# Reading a nanobody interface on the resolvase N-terminal domain

A glutamate on a helix, next to a patch of glycines and hydrophobic side chains, was the most distinctive residue of this site. The target was the N-terminal domain of a bacterial resolvase, and the binder was a 118-residue nanobody.

Target sequence: MFRAGLYARVSTDDQQTMPLQIRALREYTVRRGWMIALQVKEIGSGASERQLREKLLEAARRREIDVVLVWRLDRWGRSVADLLATLQELEHLGVGFVSLTEALDL

Starting nanobody: QVQLVESGGGLVRPGGSLRLSCAASGSISSINFAGWYRQAPGKQRELVARISSSGYTYYADSVKGRFTISRDNAKNAVYLQMNSLKPEDTAVYYCNARDFGRYPGEYWGQGTQVTVSS

This is the structural model for those sequences.
């Protein structure tokens, strides 16, 4: 049974969509038979720092999760460089990364 | 259902070499990570080497420079070349695969014994 870390992020102007994002992530997890080990919600503008995302990275480093699940890539990465660096760290740790809307798993 | 079958274990003298093979068969949607773990008697299973679908490799410090993991996607196979073997490398070696795709799962082989002894 995989232990999933869910990451949801919305802009400060679009906070009302957070419940929809969370529902989609949780339903995906249940459908796959994954356990939700950690769920992180973050509110911020597009390029702003993702301080609460760090909780998921720390959980990955402590080997507490097997896979990170996001709605879209742009919820996770603030730039191409940031996305590549964090995905490479997850890959180094043996932690998967799944994006629901890009049909992407890594 | 993915099935993993290891081969290549055996008895070897210190300083020798072995090549472990792991063949994956069955219904595979994706192999996001494949790797080798080992377990010596009375010890916990430990990660030895891992290779991602993109080819990124990880090695435990105890085997860096001596072991090389590789994969052959055409054959659905993963290999561990073990050089400069030491008595401390004696263990059962297990192939592992993780699939986070449409039919997610973690799969283990039954293990192959590696014994390094004079």
């Amino acid at each position: 049974m995989f232990r999933a870390g869910l990451y949801a992020r919305v802009s400060t102007d679009d906070q009302q969509t957070m419940p929809l994002q969370i529902r989609a992530l949780r339903e995906y997890t249940v459908r796959r038979g994954w356990m939700i080990a950690l769920q992180v919600k973050e509110i911020g503008s597009g390029a702003s720092e993702r301080q609460l995302r760090e909780k998921l990275l720390e959980a990955a480093r402590r080997r507490e999760i097997d896979v990170v699940l996001v709605w879209r890539l742009d919820r996770w990465g603030r730039s191409v460089a940031d996305l590549l660096a964090t995905l490479q760290e997850l890959e180094h740790l043996g932690v998967g990364f799944v994006s629901l809307t890009e049909a992407l798993d890594l | 259902q993915v099935q993993l079958v290891e081969s290549g274990g055996g008895l070897v003298r210190p300083g020798g070499s072995l090549r472990l093979s792991c063949a994956a068969s069955g219904s595979i949607s994706s192999i996001n990570f494949a790797g080798w773990y080992r377990q010596a008697p009375g010890k916990q299973r430990e990660l030895v080497a891992r290779i991602s679908s993109s080819g990124y490799t990880y090695y435990a410090d105890s085997v860096k420079g001596r072991f090389t993991i590789s994969r052959d996607n055409a054959k659905n196979a993963v290999y561990l070349q073990m050089n400069s073997l030491k008595p401390e490398d004696t263990a059962v070696y297990y192939c592992n695969a993780r699939d986070f795709g449409r039919y997610p799962g973690e799969y283990w082989g039954q293990g192959t014994q590696v014994t390094v002894s004079s």

All structures and binding effects here were a prediction model's presumably reasonable guesses, and none was measured. Numbering is sequential along each chain, with no antibody scheme applied. A script made each design from the best one so far, called the incumbent.

## The phenylalanines of CDR1 and CDR3

The F33L variant in CDR1, set against the starting nanobody, was predicted to be a far weaker binder. F33 had rested against target E91, G94 and V95, whereas the leucine version could not be placed reliably. Glycine leaves backbone exposed, and a flat ring probably covered it better than a branched side chain.

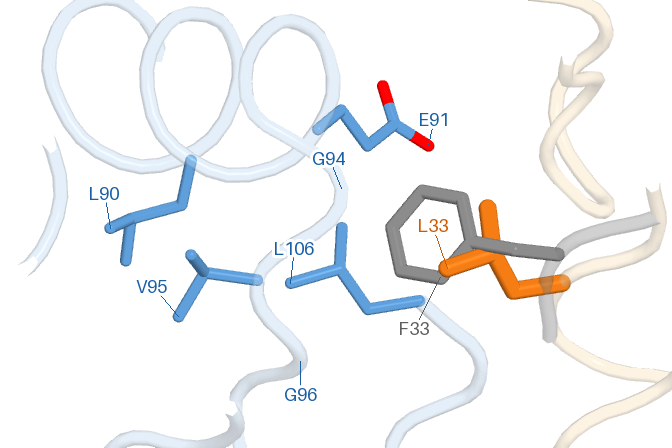
F33L, with the old side chain gray, the new one orange, and target residues including E91, G94 and V95 blue. These views use one predicted model apiece and draw its polar contacts as dashes; the discussion ignores those that don't recur across predictions.

With F100H and G101H in CDR3, the binder held the target far less firmly in the model. F100 had nestled against target F2, V67 and G96, while G101 grazed target D105. No dependable pose remained. A more polar ring at 100 or added bulk at 101 could have been responsible.

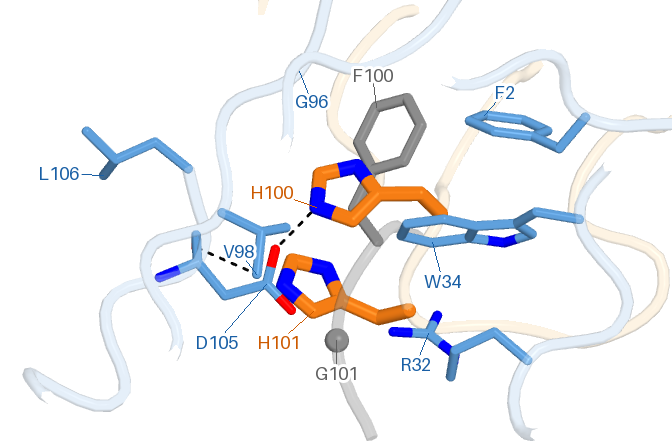
F100H and G101H with target residues including F2, G96 and D105.

## The edges of the loops

Next came S53I in CDR2 with Y103N in CDR3; predicted binding rose, and this design became the incumbent. S53 had lacked a regular partner, and I53 only brushed target D105. Neither residue at 103 made lasting contact, but the binder's G101 gained a backbone hydrogen bond to target R32. CDR3 may have settled better, though neither change could be credited alone.

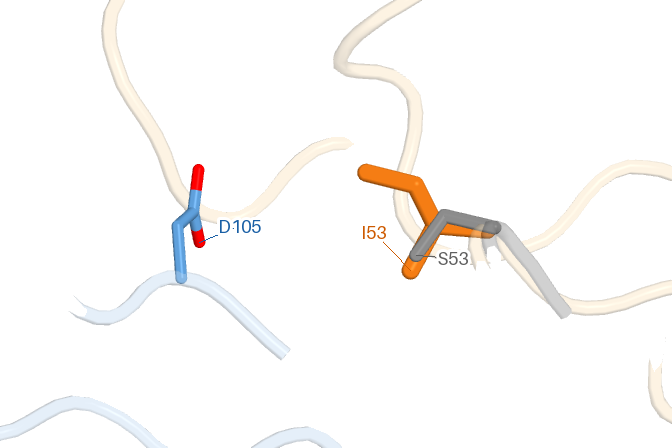
S53I with target D105.

The S29A mutant in CDR1 was expected to bind about as the incumbent did, and was not kept. Neither serine nor alanine engaged the target steadily, so the hydroxyl apparently had little to contribute.

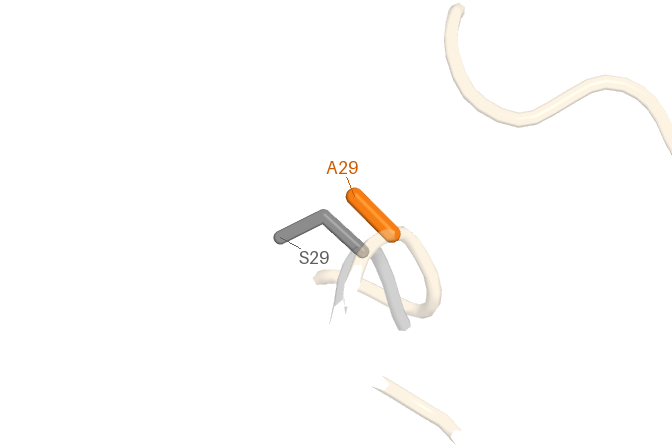
S29A, with no target residue close enough to draw.

## Around target F2 and D66

With I53V and F100I, the modelled complex seemed far more loosely bound. I53 had been marginal, but F100 had lain against target F2, W34, D66, V67 and G96. The variant had no trustworthy pose. Losing the broad aromatic ring was the likelier cause, although the pairing left that unproven.

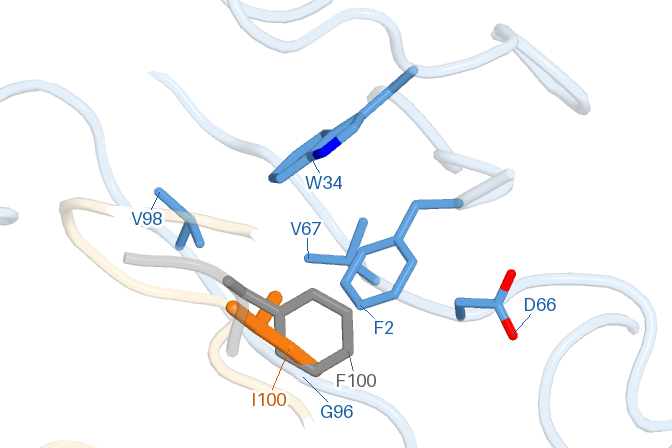
F100I with target F2, W34, D66, V67, G96 and V98.

The R98V variant in CDR3 lost a great deal of predicted affinity. Arginine had leaned on target F2 and formed a salt bridge with target D66. Valine has neither the reach nor the charge for that, which plausibly explained why no convincing pose emerged.

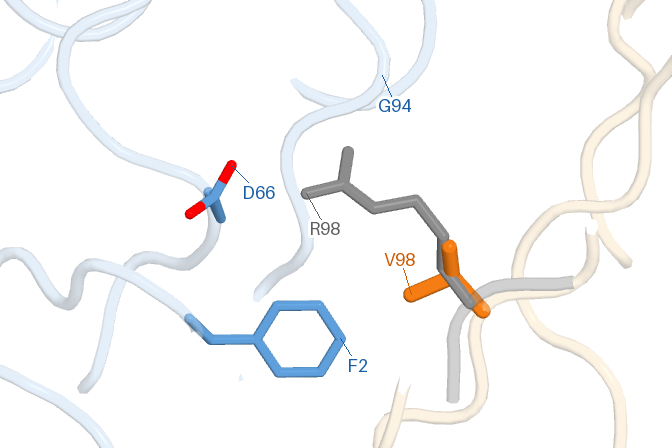
R98V laid onto the earlier design's pose, with target F2, D66 and G94.

## CDR2 and the far end of CDR3

The variant with R50G in CDR2 and D99Y in CDR3 was a stronger predicted binder than the incumbent, and replaced it. R50 had hydrogen-bonded to the backbone of target H92 and touched target G94, while D99 had sat near the like charge of target D105. Neither new residue made steady contact.

The pose also shifted. Binder F33 traded target E91 and V95 for L93, framework L47 met target R63, I53 gained a backbone hydrogen bond to target E91, and binder N32 left target L106. Relief of charge repulsion may have helped, but this design did not separate the two changes.

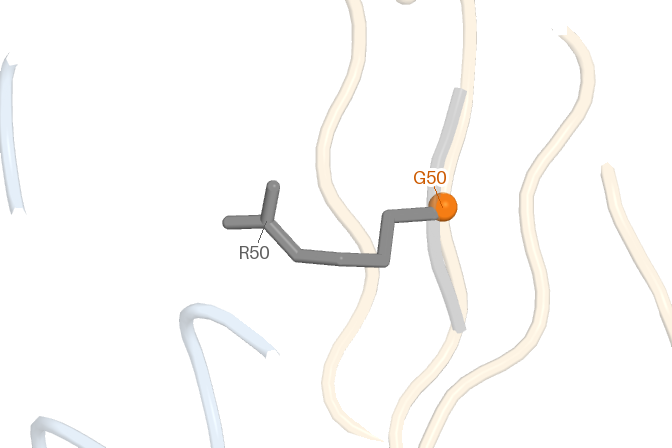
R50G, with the old binder laid onto the new pose and no target residue near enough to draw.

With N103Y, the binder was computed to hold the target about as firmly. The restored tyrosine lay against target R32, which asparagine had only skimmed. The extra contact brought no evident benefit, and N103 stayed.

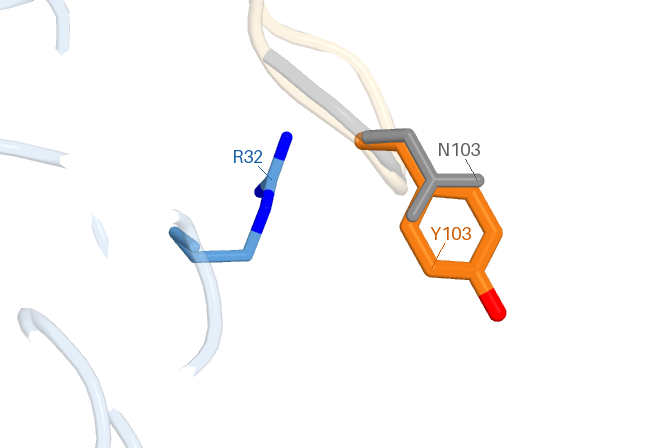
N103Y with target R32.

S54I was tried in CDR2; binding dropped sharply, per the model. S54 had hydrogen-bonded to target E91 through both backbone and side chain, and the variant found no reliable placement. Isoleucine presumably removed a hydrogen-bond donor while crowding the carboxylate with nonpolar bulk.

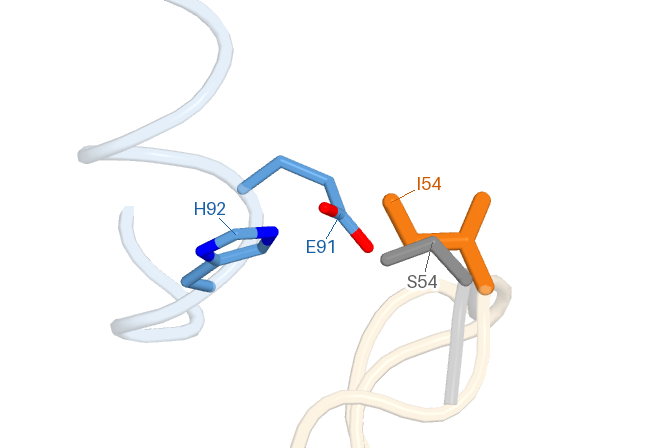
S54I laid onto the earlier design's pose, with target E91 and H92.

The G105H mutant in CDR3 was expected to bind more avidly than the incumbent, and was carried forward. Histidine, like glycine, only grazed target F2. The gains lay elsewhere: binder N32 hydrogen-bonded to the backbone of target L106, N103 hydrogen-bonded to target R32, and binder P104 met target F2. That suggested an indirect effect, perhaps a less flexible loop.

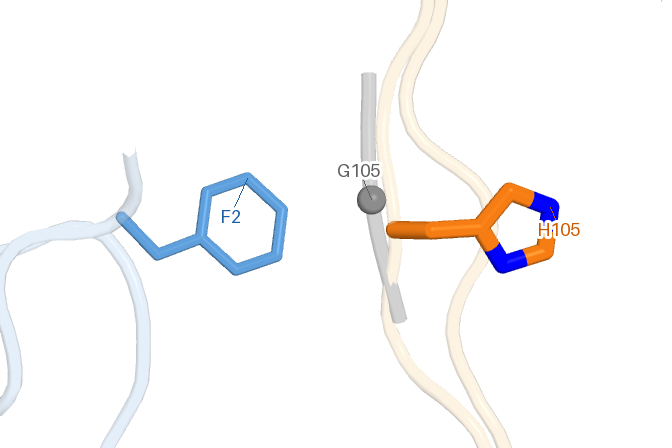
G105H with target F2.

## Along target E91 to G96

With F33V and F100L, the predicted complex seemed more loosely bound. V33 retained target G94 but lost L93, while L100 kept the ring's partners, target F2, G94, V95 and G96. CDR2 rearranged, with S52 and S54 gaining hydrogen bonds to target H92 and S52 losing its bond to E91. The smaller side chains probably covered the surface less fully, though their separate costs were unknown.

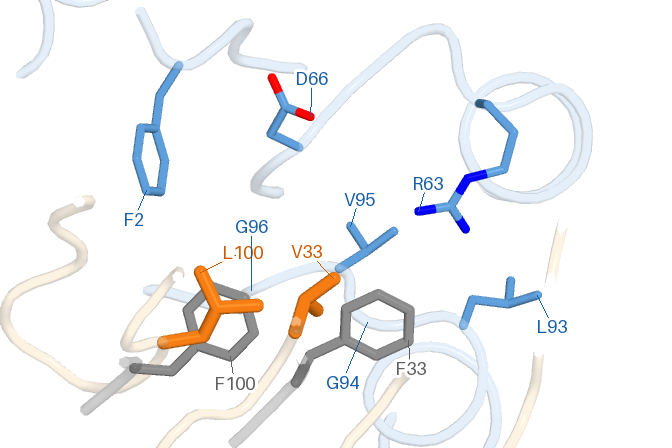
F33V and F100L with target residues including F2, L93, G94 and G96.

The variant carrying I53L and H105G lost predicted affinity. L53 preserved the backbone hydrogen bond to target E91 but not isoleucine's packing there, and position 105 still just brushed target F2. Undoing the helpful G105H change was a reasonable suspect, although leucine could have contributed.

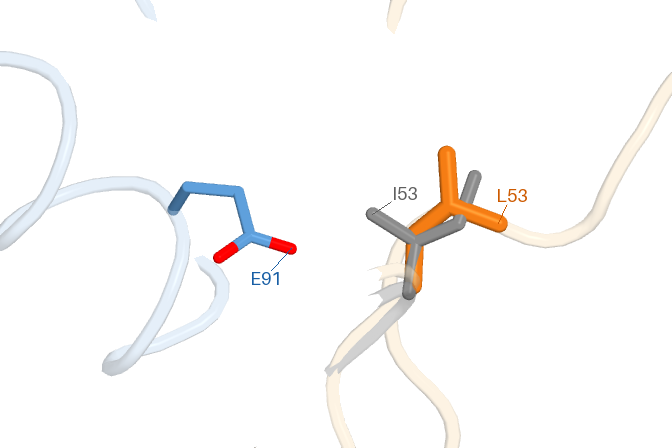
I53L with target E91.

The I53Y variant, set against the incumbent, was a roughly equivalent binder in the model and was not adopted. Tyrosine also kept the backbone bond to target E91 and gave up the packing. That packing therefore looked dispensable, which added to the suspicion on H105G in the previous design.

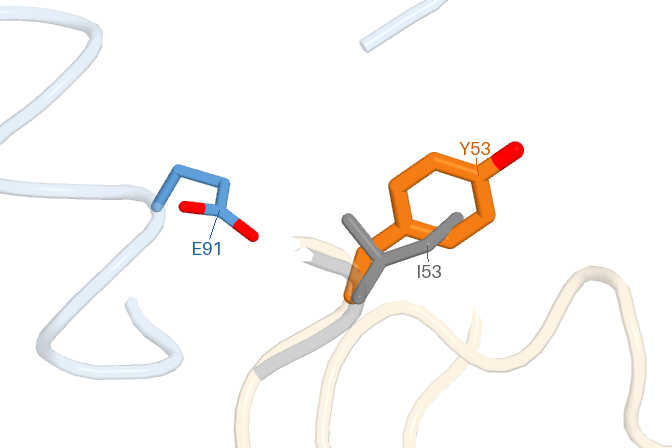
I53Y with target E91.

## The rim of the interface

With R102M in CDR3, the binder was predicted to hold the target about as firmly, so R102 stayed. Arginine had lightly touched target Y28, R32, A103 and L104, and methionine did much the same, with target D105 in place of A103. Such glancing contacts apparently did not require a charge.

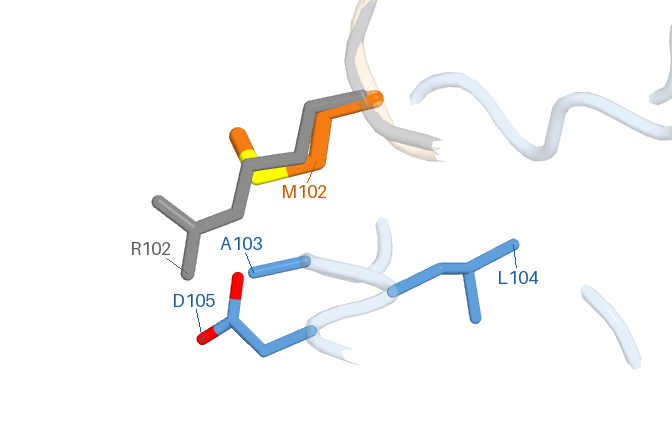
R102M with target A103, L104 and D105.

Y56S was tried in CDR2; computed binding fell. Both tyrosine and serine sat against target H92, so the contacts alone did not explain the loss, though serine offers much less surface.

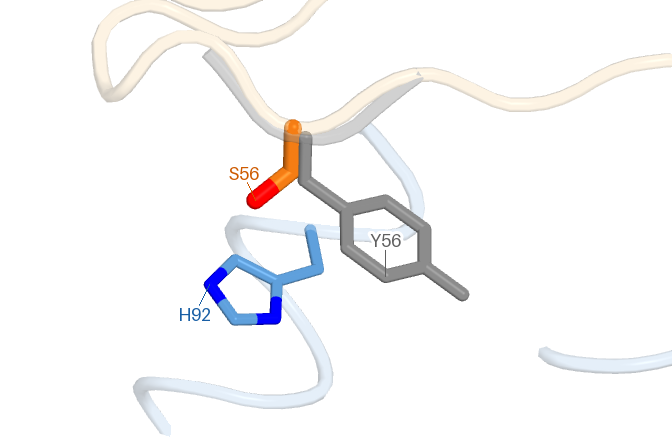
Y56S with target H92.

The Y56D mutant was expected to bind much as the incumbent did, and Y56 remained. Aspartate stayed against target H92 and added a hydrogen bond to it. Elsewhere, binder S52 switched from target E91 to the H92 backbone, binder E106 bonded to the backbone of target M1, and packing on target L93 and R63 was lost. The new bonds may have compensated for the missing ring in a way serine could not.

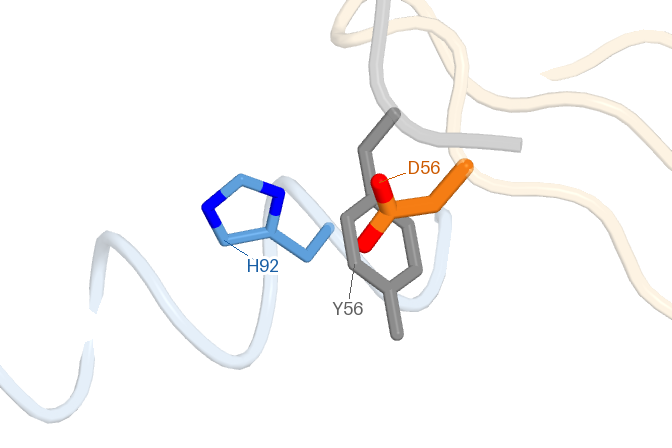
Y56D with target H92.

## From target W34 across to the G94 loop

With P104G in CDR3, the complex seemed far more loosely bound in the prediction. Proline had fitted against target F2, W34 and V98, with a backbone hydrogen bond to target R32. Glycine made only a backbone bond to W34, and binder F100 lost contact with F2. Proline probably supplied both a nonpolar surface and the stiffness that positioned the loop.

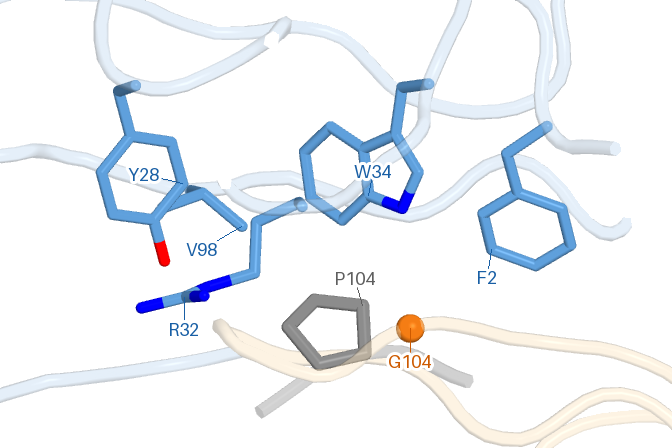
P104G with target F2, Y28, R32, W34 and V98.

The G50R variant in CDR2 gained predicted affinity and became the incumbent. Where glycine had made no steady contact, arginine hydrogen-bonded to the backbone of target L93 and lay over G94. Binder F33 returned from target L93 to E91 and V95, and Y56 bonded to target Q88, while the binder's N32 and L47 lost their links to target L106 and R63. This reversion suggested that the earlier paired gain owed more to D99Y than to R50G, although the background now included H105.

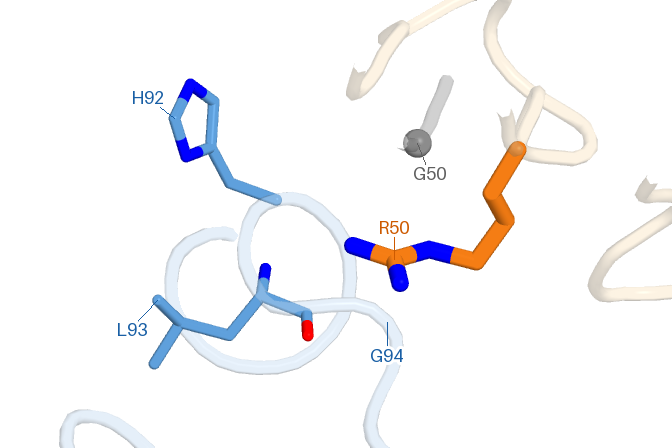
G50R with target H92, L93 and G94.

The F100S variant, set against that incumbent, was a far weaker predicted binder. The CDR3 ring had been seated among target F2, V67, G96 and V98, and with serine no credible pose remained. A small polar side chain presumably left this hydrophobic patch uncovered.

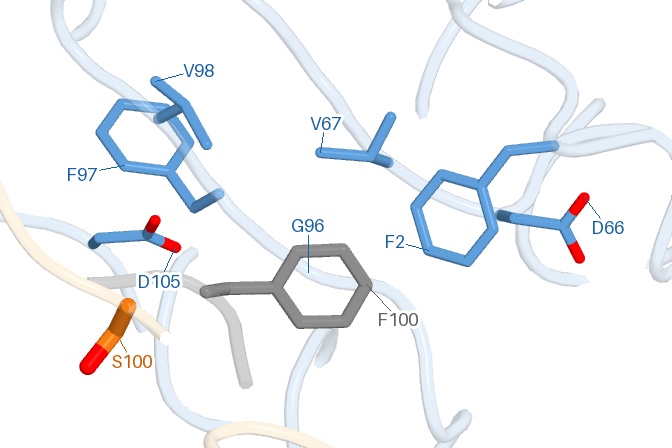
F100S with target residues including F2, V67, G96 and V98.

## The interface as a whole

The best design overall carried S53I, D99Y, Y103N and G105H, with R50 restored. It was predicted to bind far better than the starting nanobody, and its interface was modelled with confidence.

Final nanobody: QVQLVESGGGLVRPGGSLRLSCAASGSISSINFAGWYRQAPGKQRELVARISISGYTYYADSVKGRFTISRDNAKNAVYLQMNSLKPEDTAVYYCNARYFGRNPHEYWGQGTQVTVSS

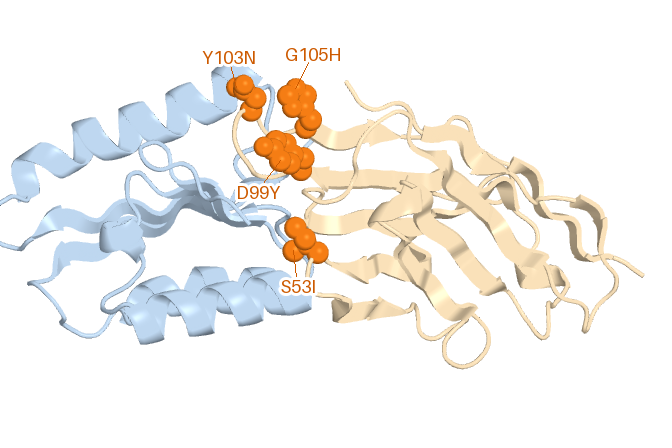
The final complex, with the target pale blue, the binder pale orange, and side chains that differ from the start as orange spheres.

None of the retained changes was among the final design's main contacts, so their benefit was probably indirect. The predictions favored histidine over glycine at binder position 105 and, less certainly, removing the acid at 99 near target D105.

On the hydrophobic side, they favored phenylalanine at binder position 100 against target F2, V67, G96 and V98, another at 33 over target G94 and V95, and proline at 104 beside target W34. On the polar side, they favored arginine at 98 for target D66, arginine at 50 for the backbone of target L93, and a small hydrogen-bond donor at 54 for target E91. Binder position 56 accepted tyrosine or, in the one background tested, aspartate beside target H92. Binder S52, Y58 and E106 also contacted the target but were never varied.

The single changes tried at binder positions 29, 53, 102 and 103 made little predicted difference. What the predictions argued against was replacing either phenylalanine, removing the charge and reach of R98, putting nonpolar bulk at 54, trimming Y56 to serine, or exchanging P104 for glycine.